The target was a cystatin domain-containing protein from Pseudomonadota, possibly a single domain of a larger protein. Its binding site lay mainly on β-strands, with contributions from loops, and the binder was a nanobody (VHH) of 125 residues.

Target sequence: MATQLAGGWTPFHDLDATDKSLFETVVGRLLGVHYTPLFVATQVVNGTNYSFLTKAVAVYPEAPTKIVKVYVYQPLKGDTHITAFEDVPPQHTTHTS

Starting nanobody: QVQLVESGGGLVQTGGSLRLSCAASGRTSSIKVMGWFRQAPGKEREFVSSIIWSLGATFYANSVKGRFTISRDNAKNTVYLQMNSLKAEDTAVYYCAARNTMRVFDEYNQEADYWGQGTQVTVSS

Residues were numbered sequentially along each chain, not by an antibody scheme. All structures and binding outcomes came from computational prediction rather than measurement.

In the nanobody's second complementarity-determining region (CDR2), Ile52, Leu55 and Phe59 gathered around target Phe85. Leu55 also met target Val68, Phe59 reached target Leu30 and Ile82, and Ser54 made a backbone hydrogen bond to target Lys66. In CDR3, Met102 and Val104 paired their backbones with those of target Phe85 and Thr83, respectively, while Tyr108 engaged target Asp79 and His81. Each variant was made from, and compared with, the best design so far, called the reference. All mutations were in the nanobody.

## Variant 1: Y108F

Following Y108F, the complex showed impaired predicted binding. Tyr108 had rested against target His81 and formed a hydrogen bond to target Asp79. Phenylalanine kept the ring but lacked the hydroxyl, which suggested that the polar contact mattered. The variant could not be placed reliably on the target, however, so its own contacts were unknown.

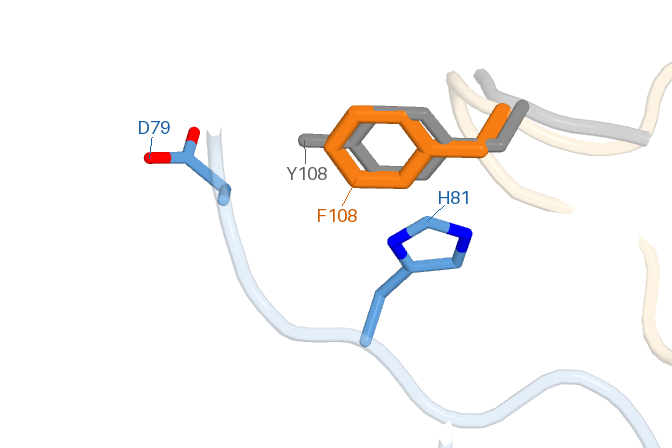
Y108F is shown with the old side chain in gray, the new one in orange, and target Asp79 and His81 in blue. These views use one predicted model apiece and draw its polar contacts as dashes; the text follows the consensus of the predictions, so the two can differ.

## Variant 2: F59P

The F59P variant was predicted to bind less tightly than the reference. Phe59 had spanned a hydrophobic patch formed by target Leu30, Ile82 and Phe85. No dependable binding geometry emerged for the variant. Proline, being small and lacking a backbone NH, may have both uncovered the patch and distorted CDR2.

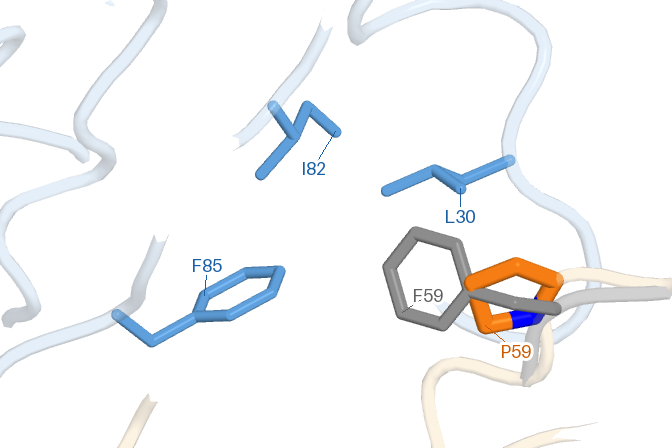
F59P is overlaid on the earlier design's pose beside target Leu30, Ile82 and Phe85.

## Variant 3: I52V + N109T

The modelled grip of the I52V + N109T variant neither tightened nor loosened appreciably. Val52 met target Phe85 as isoleucine had, and binder Ala57 also came against that ring. In CDR3, Thr109 gave up the faint contacts of Asn109 with target Ile82 and Thr83. A slightly smaller branched residue thus seemed adequate at position 52, but the starting design remained the reference.

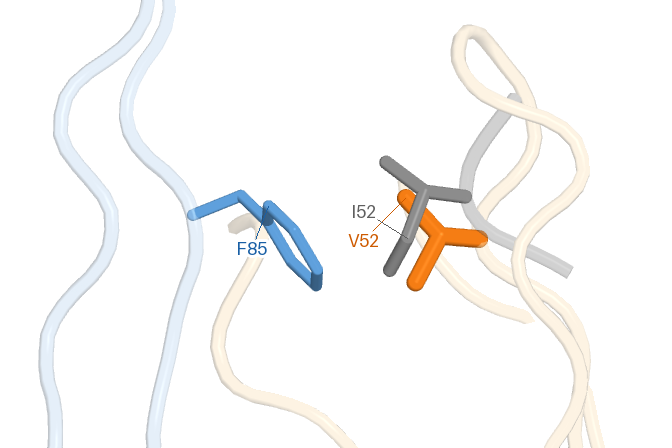
I52V is shown beside target Phe85.

## Variant 4: L55M + N109Y

When L55M + N109Y was introduced, the predicted complex was much weaker. Leu55 had lain against target Val68 and Phe85, whereas Asn109 had only grazed the site. A more flexible methionine might have fitted poorly, or tyrosine might have crowded the interface edge. The variant's placement was too uncertain to support either explanation.

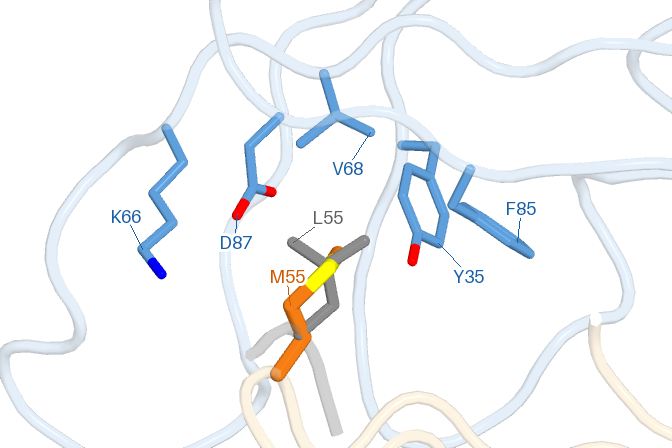
L55M is shown among target Tyr35, Lys66, Val68, Phe85 and Asp87.

## Variant 5: R103Y

Following R103Y, computed binding was impaired. Arg103 had only brushed target Thr83 and Ala84, and the variant had no well-defined binding mode, so contacts explained little. Because the position lay between the two backbone-pairing residues of CDR3, an aromatic ring there may have disturbed their alignment.

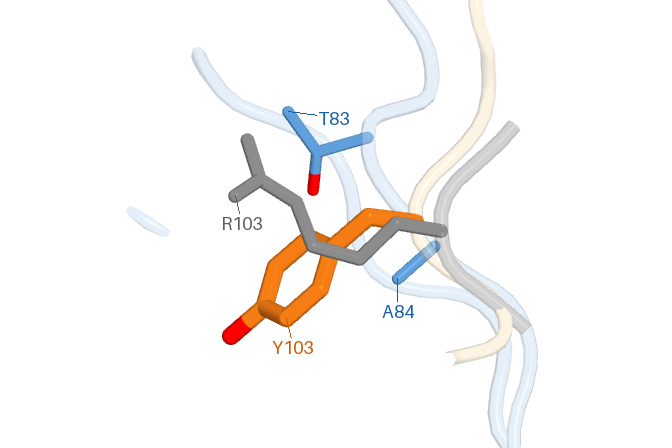
R103Y is shown near target Thr83 and Ala84.

## Variant 6: I52L + L55Y

The I52L + L55Y variant was expected to bind less tightly than the reference. Both original side chains had touched target Phe85, with Leu55 also reaching target Val68. Altered branching or added bulk could have spoiled this cluster, but the model gave no trustworthy arrangement, and the two effects could not be separated.

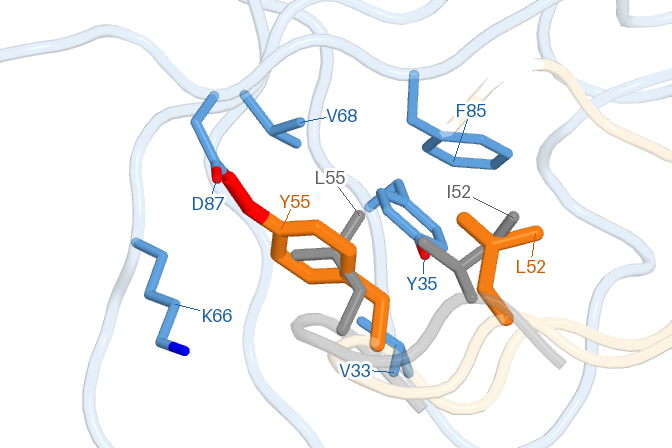
I52L + L55Y is shown with target Val33, Tyr35, Lys66, Val68, Phe85 and Asp87.

## Variant 7: F105L

The predicted grip of the F105L variant tightened greatly, and it became the reference. Neither phenylalanine nor leucine at this CDR3 position made a persistent target contact, so direct interactions did not explain the gain. The smaller side chain may have helped the loop present neighbouring Val104 to the target.

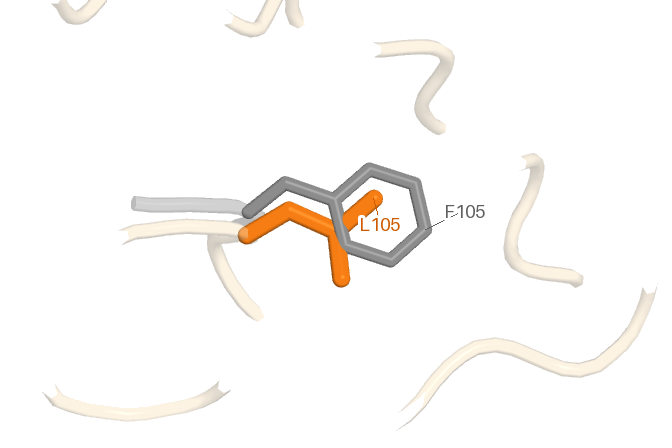
F105L is shown with no target residue close enough to be drawn.

## Variant 8: R99L + R103K

When R99L + R103K was introduced, the modelled complex was tighter, and both mutations joined F105L in the reference. Position 99 had no lasting target contact before or after, and Lys103 skimmed target Thr83 and Ala84 just as arginine had. An indirect effect on CDR3 was plausible, although neither mutation could be credited alone.

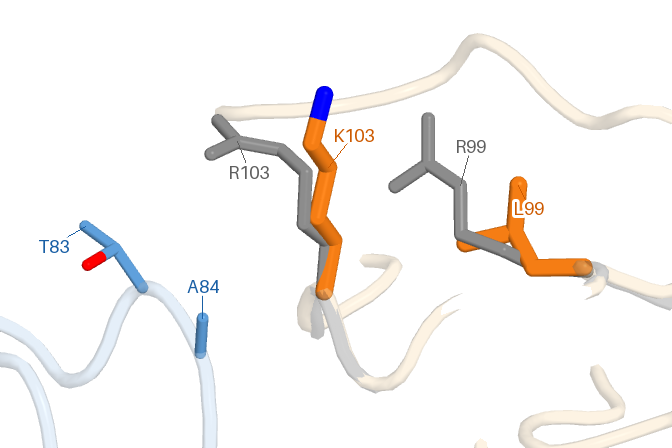
R99L + R103K is shown with target Thr83 and Ala84.

## Variant 9: A57P + K103T

Following A57P + K103T, the complex showed impaired predicted binding. In this reference, Ala57 of CDR2 lay against target Leu30; proline met target Phe85 instead. Thr103 kept the marginal contacts of lysine. Elsewhere, binder Leu55 lost target Val68, while binder Met102 gained target Glu86 and Asp87. Packing against acidic residues may have been a poor exchange for the lost hydrophobic contacts.

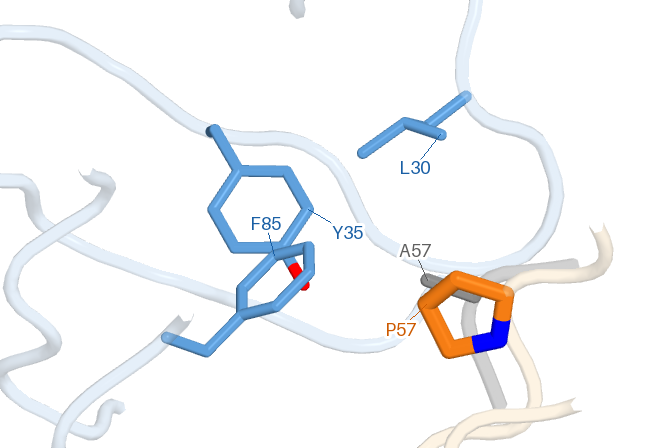
A57P is shown beside target Leu30, Tyr35 and Phe85.

## Variant 10: L55H + V104P

The L55H + V104P variant was computed to bind less tightly than the reference. His55 retained leucine's partners and added packing and a hydrogen bond with target Tyr35. Binder Ser54 gained hydrogen bonds to target Lys66 and Asp87, and binder Thr58 paired with the backbone of target Leu31, although binder Ala57 left target Leu30.

Pro104 still touched target Ile82 and Phe85 but lost valine's packing and backbone hydrogen bond with target Thr83. Proline had no amide hydrogen to donate, and the broken pairing may have outweighed the additions in CDR2.

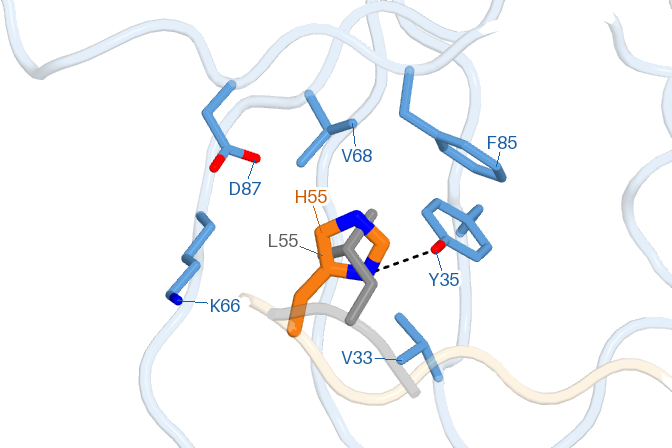
L55H is shown among target Val33, Tyr35, Lys66, Val68, Phe85 and Asp87.

## Variant 11: L55M + V104L

The modelled grip of the L55M + V104L variant loosened sharply. Leu55 had covered target Val68 and Phe85, and Val104 had lain along target Ile82, Thr83 and Phe85; their replacements could not be located with confidence. Losing β-branched valine may have made an extended backbone less favorable. However, L55M had also been part of an earlier large loss and could have contributed.

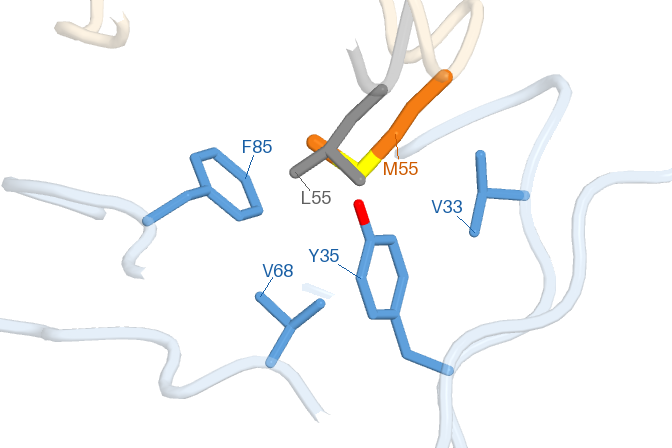
L55M is shown with target Val33, Tyr35, Val68 and Phe85.

## Variant 12: S54T + Y108V

When S54T + Y108V was introduced, the predicted complex was far weaker. In this reference, Ser54 only grazed target Lys66, and Tyr108 leaned on target His81 without its hydrogen bond to target Asp79. Valine may have been too short to replace the ring, although the uncertain structure left a role for threonine open.

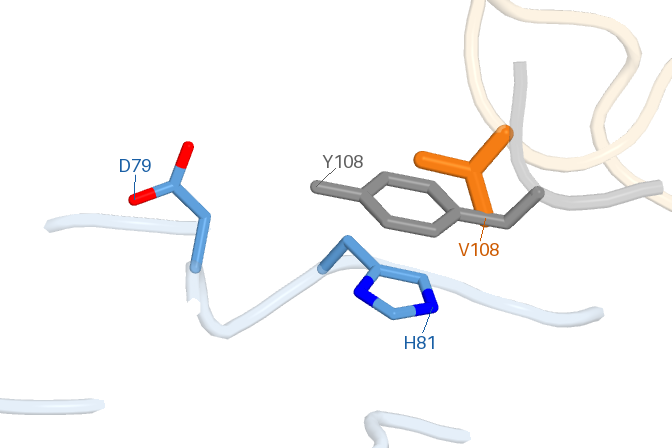
Y108V is shown beside target Asp79 and His81.

## Variant 13: S29F + A57D

Following S29F + A57D, the complex showed improved predicted binding, and both mutations were carried forward. Where Ala57 had touched target Leu30, Asp57 settled against target Val33, Tyr35 and Phe85 and formed a hydrogen bond to Tyr35. Binder Tyr108 also regained its bond to target Asp79. Position 29, in CDR1, made no regular target contact in either form. Pairing a carboxylate with the tyrosine hydroxyl offered a likely explanation, but A57D was not tested alone.

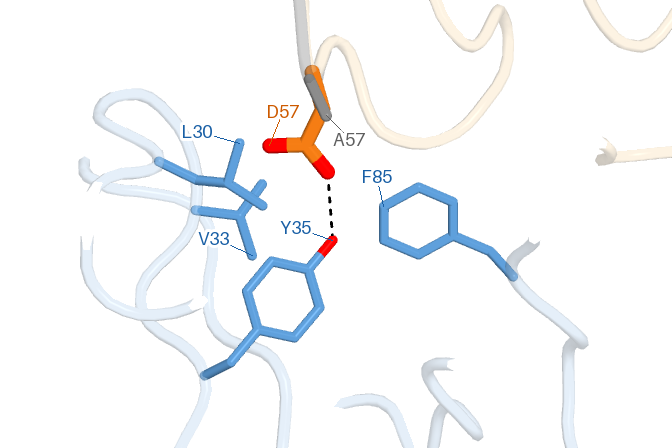
A57D is shown among target Leu30, Val33, Tyr35 and Phe85.

## Variant 14: E111K

The E111K variant was predicted to bind about as tightly as the reference and was not retained. Neither side chain at this CDR3 position engaged the target consistently, although binder Asp57 picked up a contact with target Leu30. The sign of the charge at position 111 appeared to matter little.

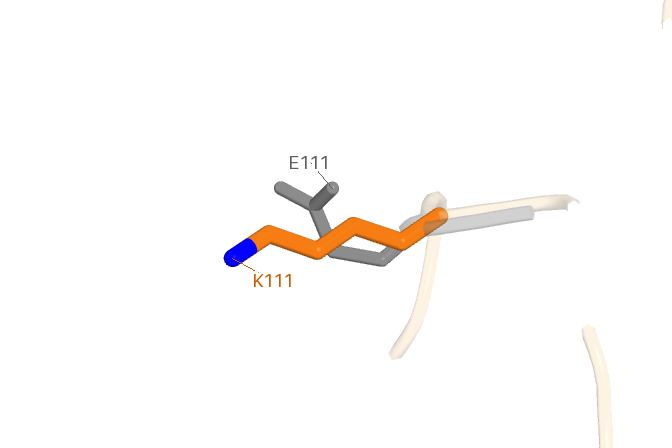
E111K is shown with no target residue near enough to be included.

## Variant 15: L55K + D106R

The computed grip of the L55K + D106R variant loosened greatly. Leu55 had occupied the nonpolar surface of target Val68 and Phe85, while Asp106 in CDR3 had lightly touched target His81 and Ile82. No reliable arrangement was found for the variant. A positive charge on that nonpolar surface, near target Lys66, could have been costly, as could the charge reversal at position 106.

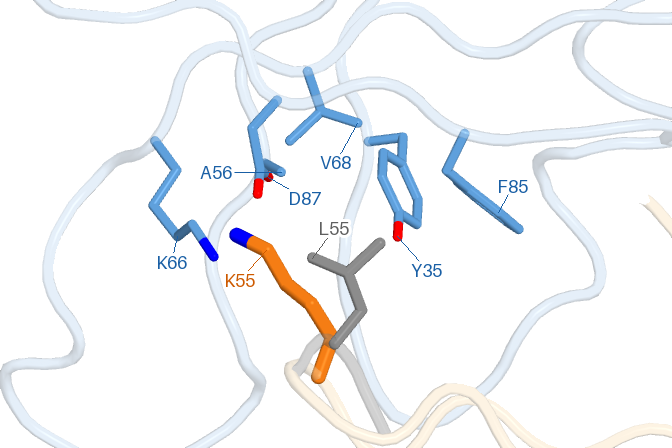
L55K is overlaid on the earlier design's pose near target Tyr35, Lys66, Val68, Phe85 and Asp87.

## Variant 16: D57I + D106Y

When D57I + D106Y was introduced, the modelled complex was much weaker. The isoleucine side chain could not reproduce the hydrogen bond from Asp57 to target Tyr35, and tyrosine added bulk where Asp106 had skirted target His81 and Ile82. Either change might have been responsible, since the new contacts remained unresolved.

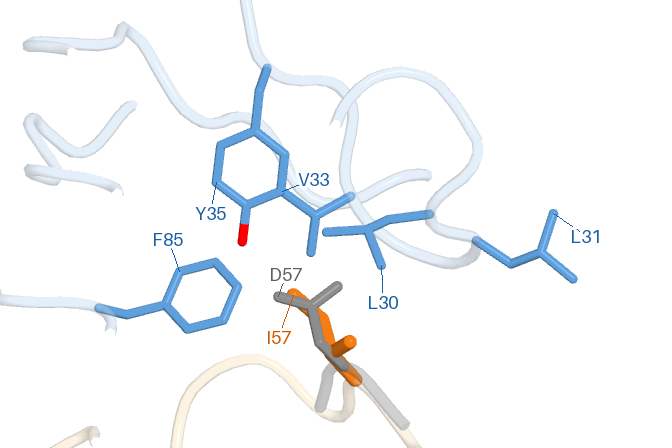
D57I is shown with target Leu30, Leu31, Val33, Tyr35 and Phe85.

## Variant 17: D57P

Following D57P, predicted binding was impaired. Proline touched target Leu30 and Phe85 but gave up aspartate's contacts with target Val33 and Tyr35, including the hydrogen bond. A new contact between binder Met102 and target Glu86 evidently did not compensate. This single mutation supported a role for Asp57, although proline's backbone constraint might also have mattered.

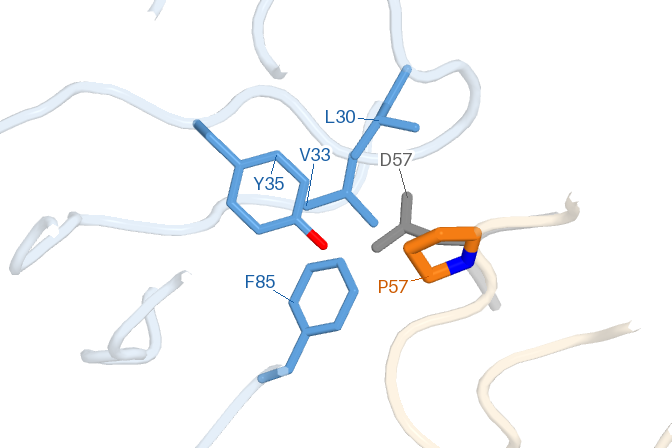
D57P is shown among target Leu30, Val33, Tyr35 and Phe85.

## Variant 18: K103I + Y108G

The K103I + Y108G variant was expected to bind far less tightly than the reference. Lys103 had made only glancing contact with target Thr83 and Ala84, whereas Tyr108 had held target Asp79 and His81. Removing the tyrosine side chain seemed the likelier cause, but the variant's position on the target was uncertain, and isoleucine may have added to the loss.

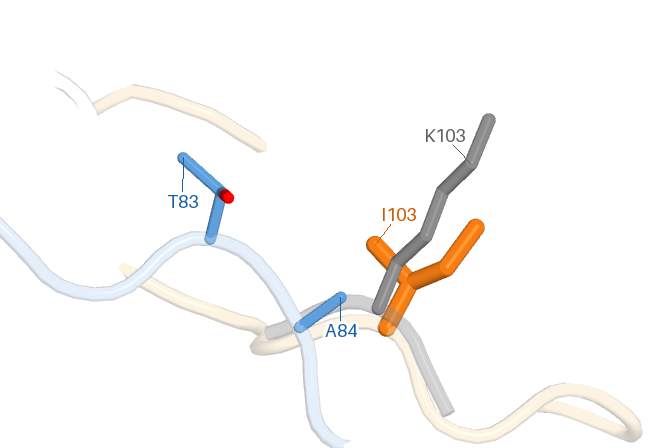
K103I is shown near target Thr83 and Ala84.

## Variant 19: M102Y + Y108L

The predicted grip of the M102Y + Y108L variant loosened sharply. Met102 had both packed against target Phe85 and bonded to its backbone, an arrangement that a rigid ring might have disrupted. Leu108 lacked the ring and hydroxyl that had served target His81 and Asp79. Without a credible model of the complex, both explanations remained tentative.

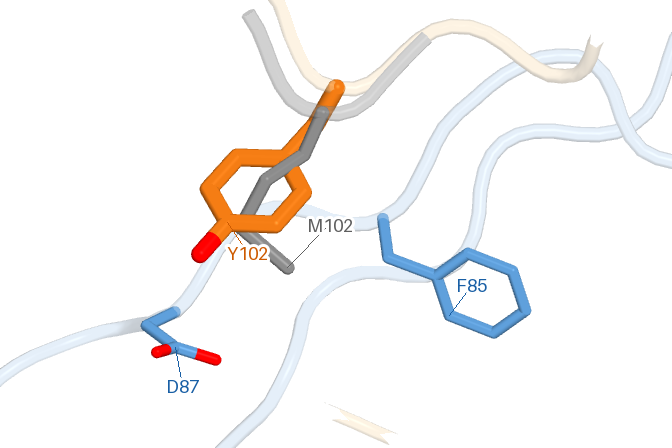
M102Y is shown beside target Phe85 and Asp87.

## The resulting design

The best design carried S29F + A57D + R99L + R103K + F105L. Its interface was modelled with confidence, and its predicted binding was far better than that of the starting nanobody.

Final sequence: QVQLVESGGGLVQTGGSLRLSCAASGRTFSIKVMGWFRQAPGKEREFVSSIIWSLGDTFYANSVKGRFTISRDNAKNTVYLQMNSLKAEDTAVYYCAALNTMKVLDEYNQEADYWGQGTQVTVSS

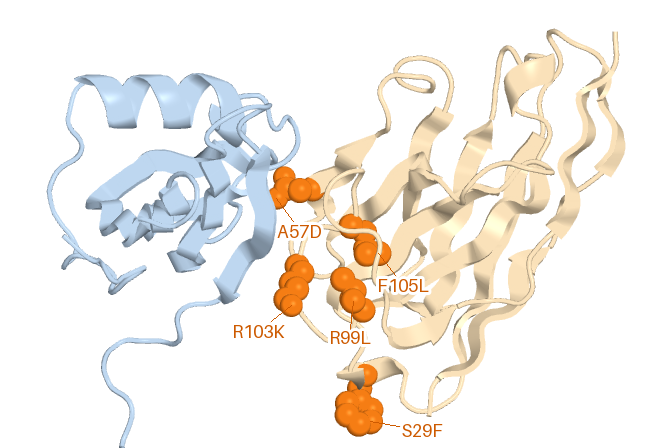
The whole final complex is shown with the target in pale blue, the binder in pale orange, and side chains that differ from the start as orange spheres.

The predictions favored a hydrophobic cluster around target Phe85. On the binder, this meant a branched aliphatic residue at 52, leucine at 55 reaching target Val68, and phenylalanine at 59 reaching target Leu30 and Ile82. Binder Met102 and Val104 completed the cluster while pairing with the target's strand backbone. Around it, the preferred polar partners were aspartate at 57 for target Tyr35 and tyrosine at 108 for target Asp79 and His81. Leucine at 105 was strongly favored over phenylalanine despite making no persistent contact, and binder Leu99 and Lys103 were favored as a pair.

The predictions argued against proline at binder positions 57 and 59, tyrosine at 103, and loss of the hydroxyl at 108. Less directly, because the evidence came from paired mutations, they also discouraged replacing Leu55, enlarging Met102, or exchanging Val104 for proline or leucine.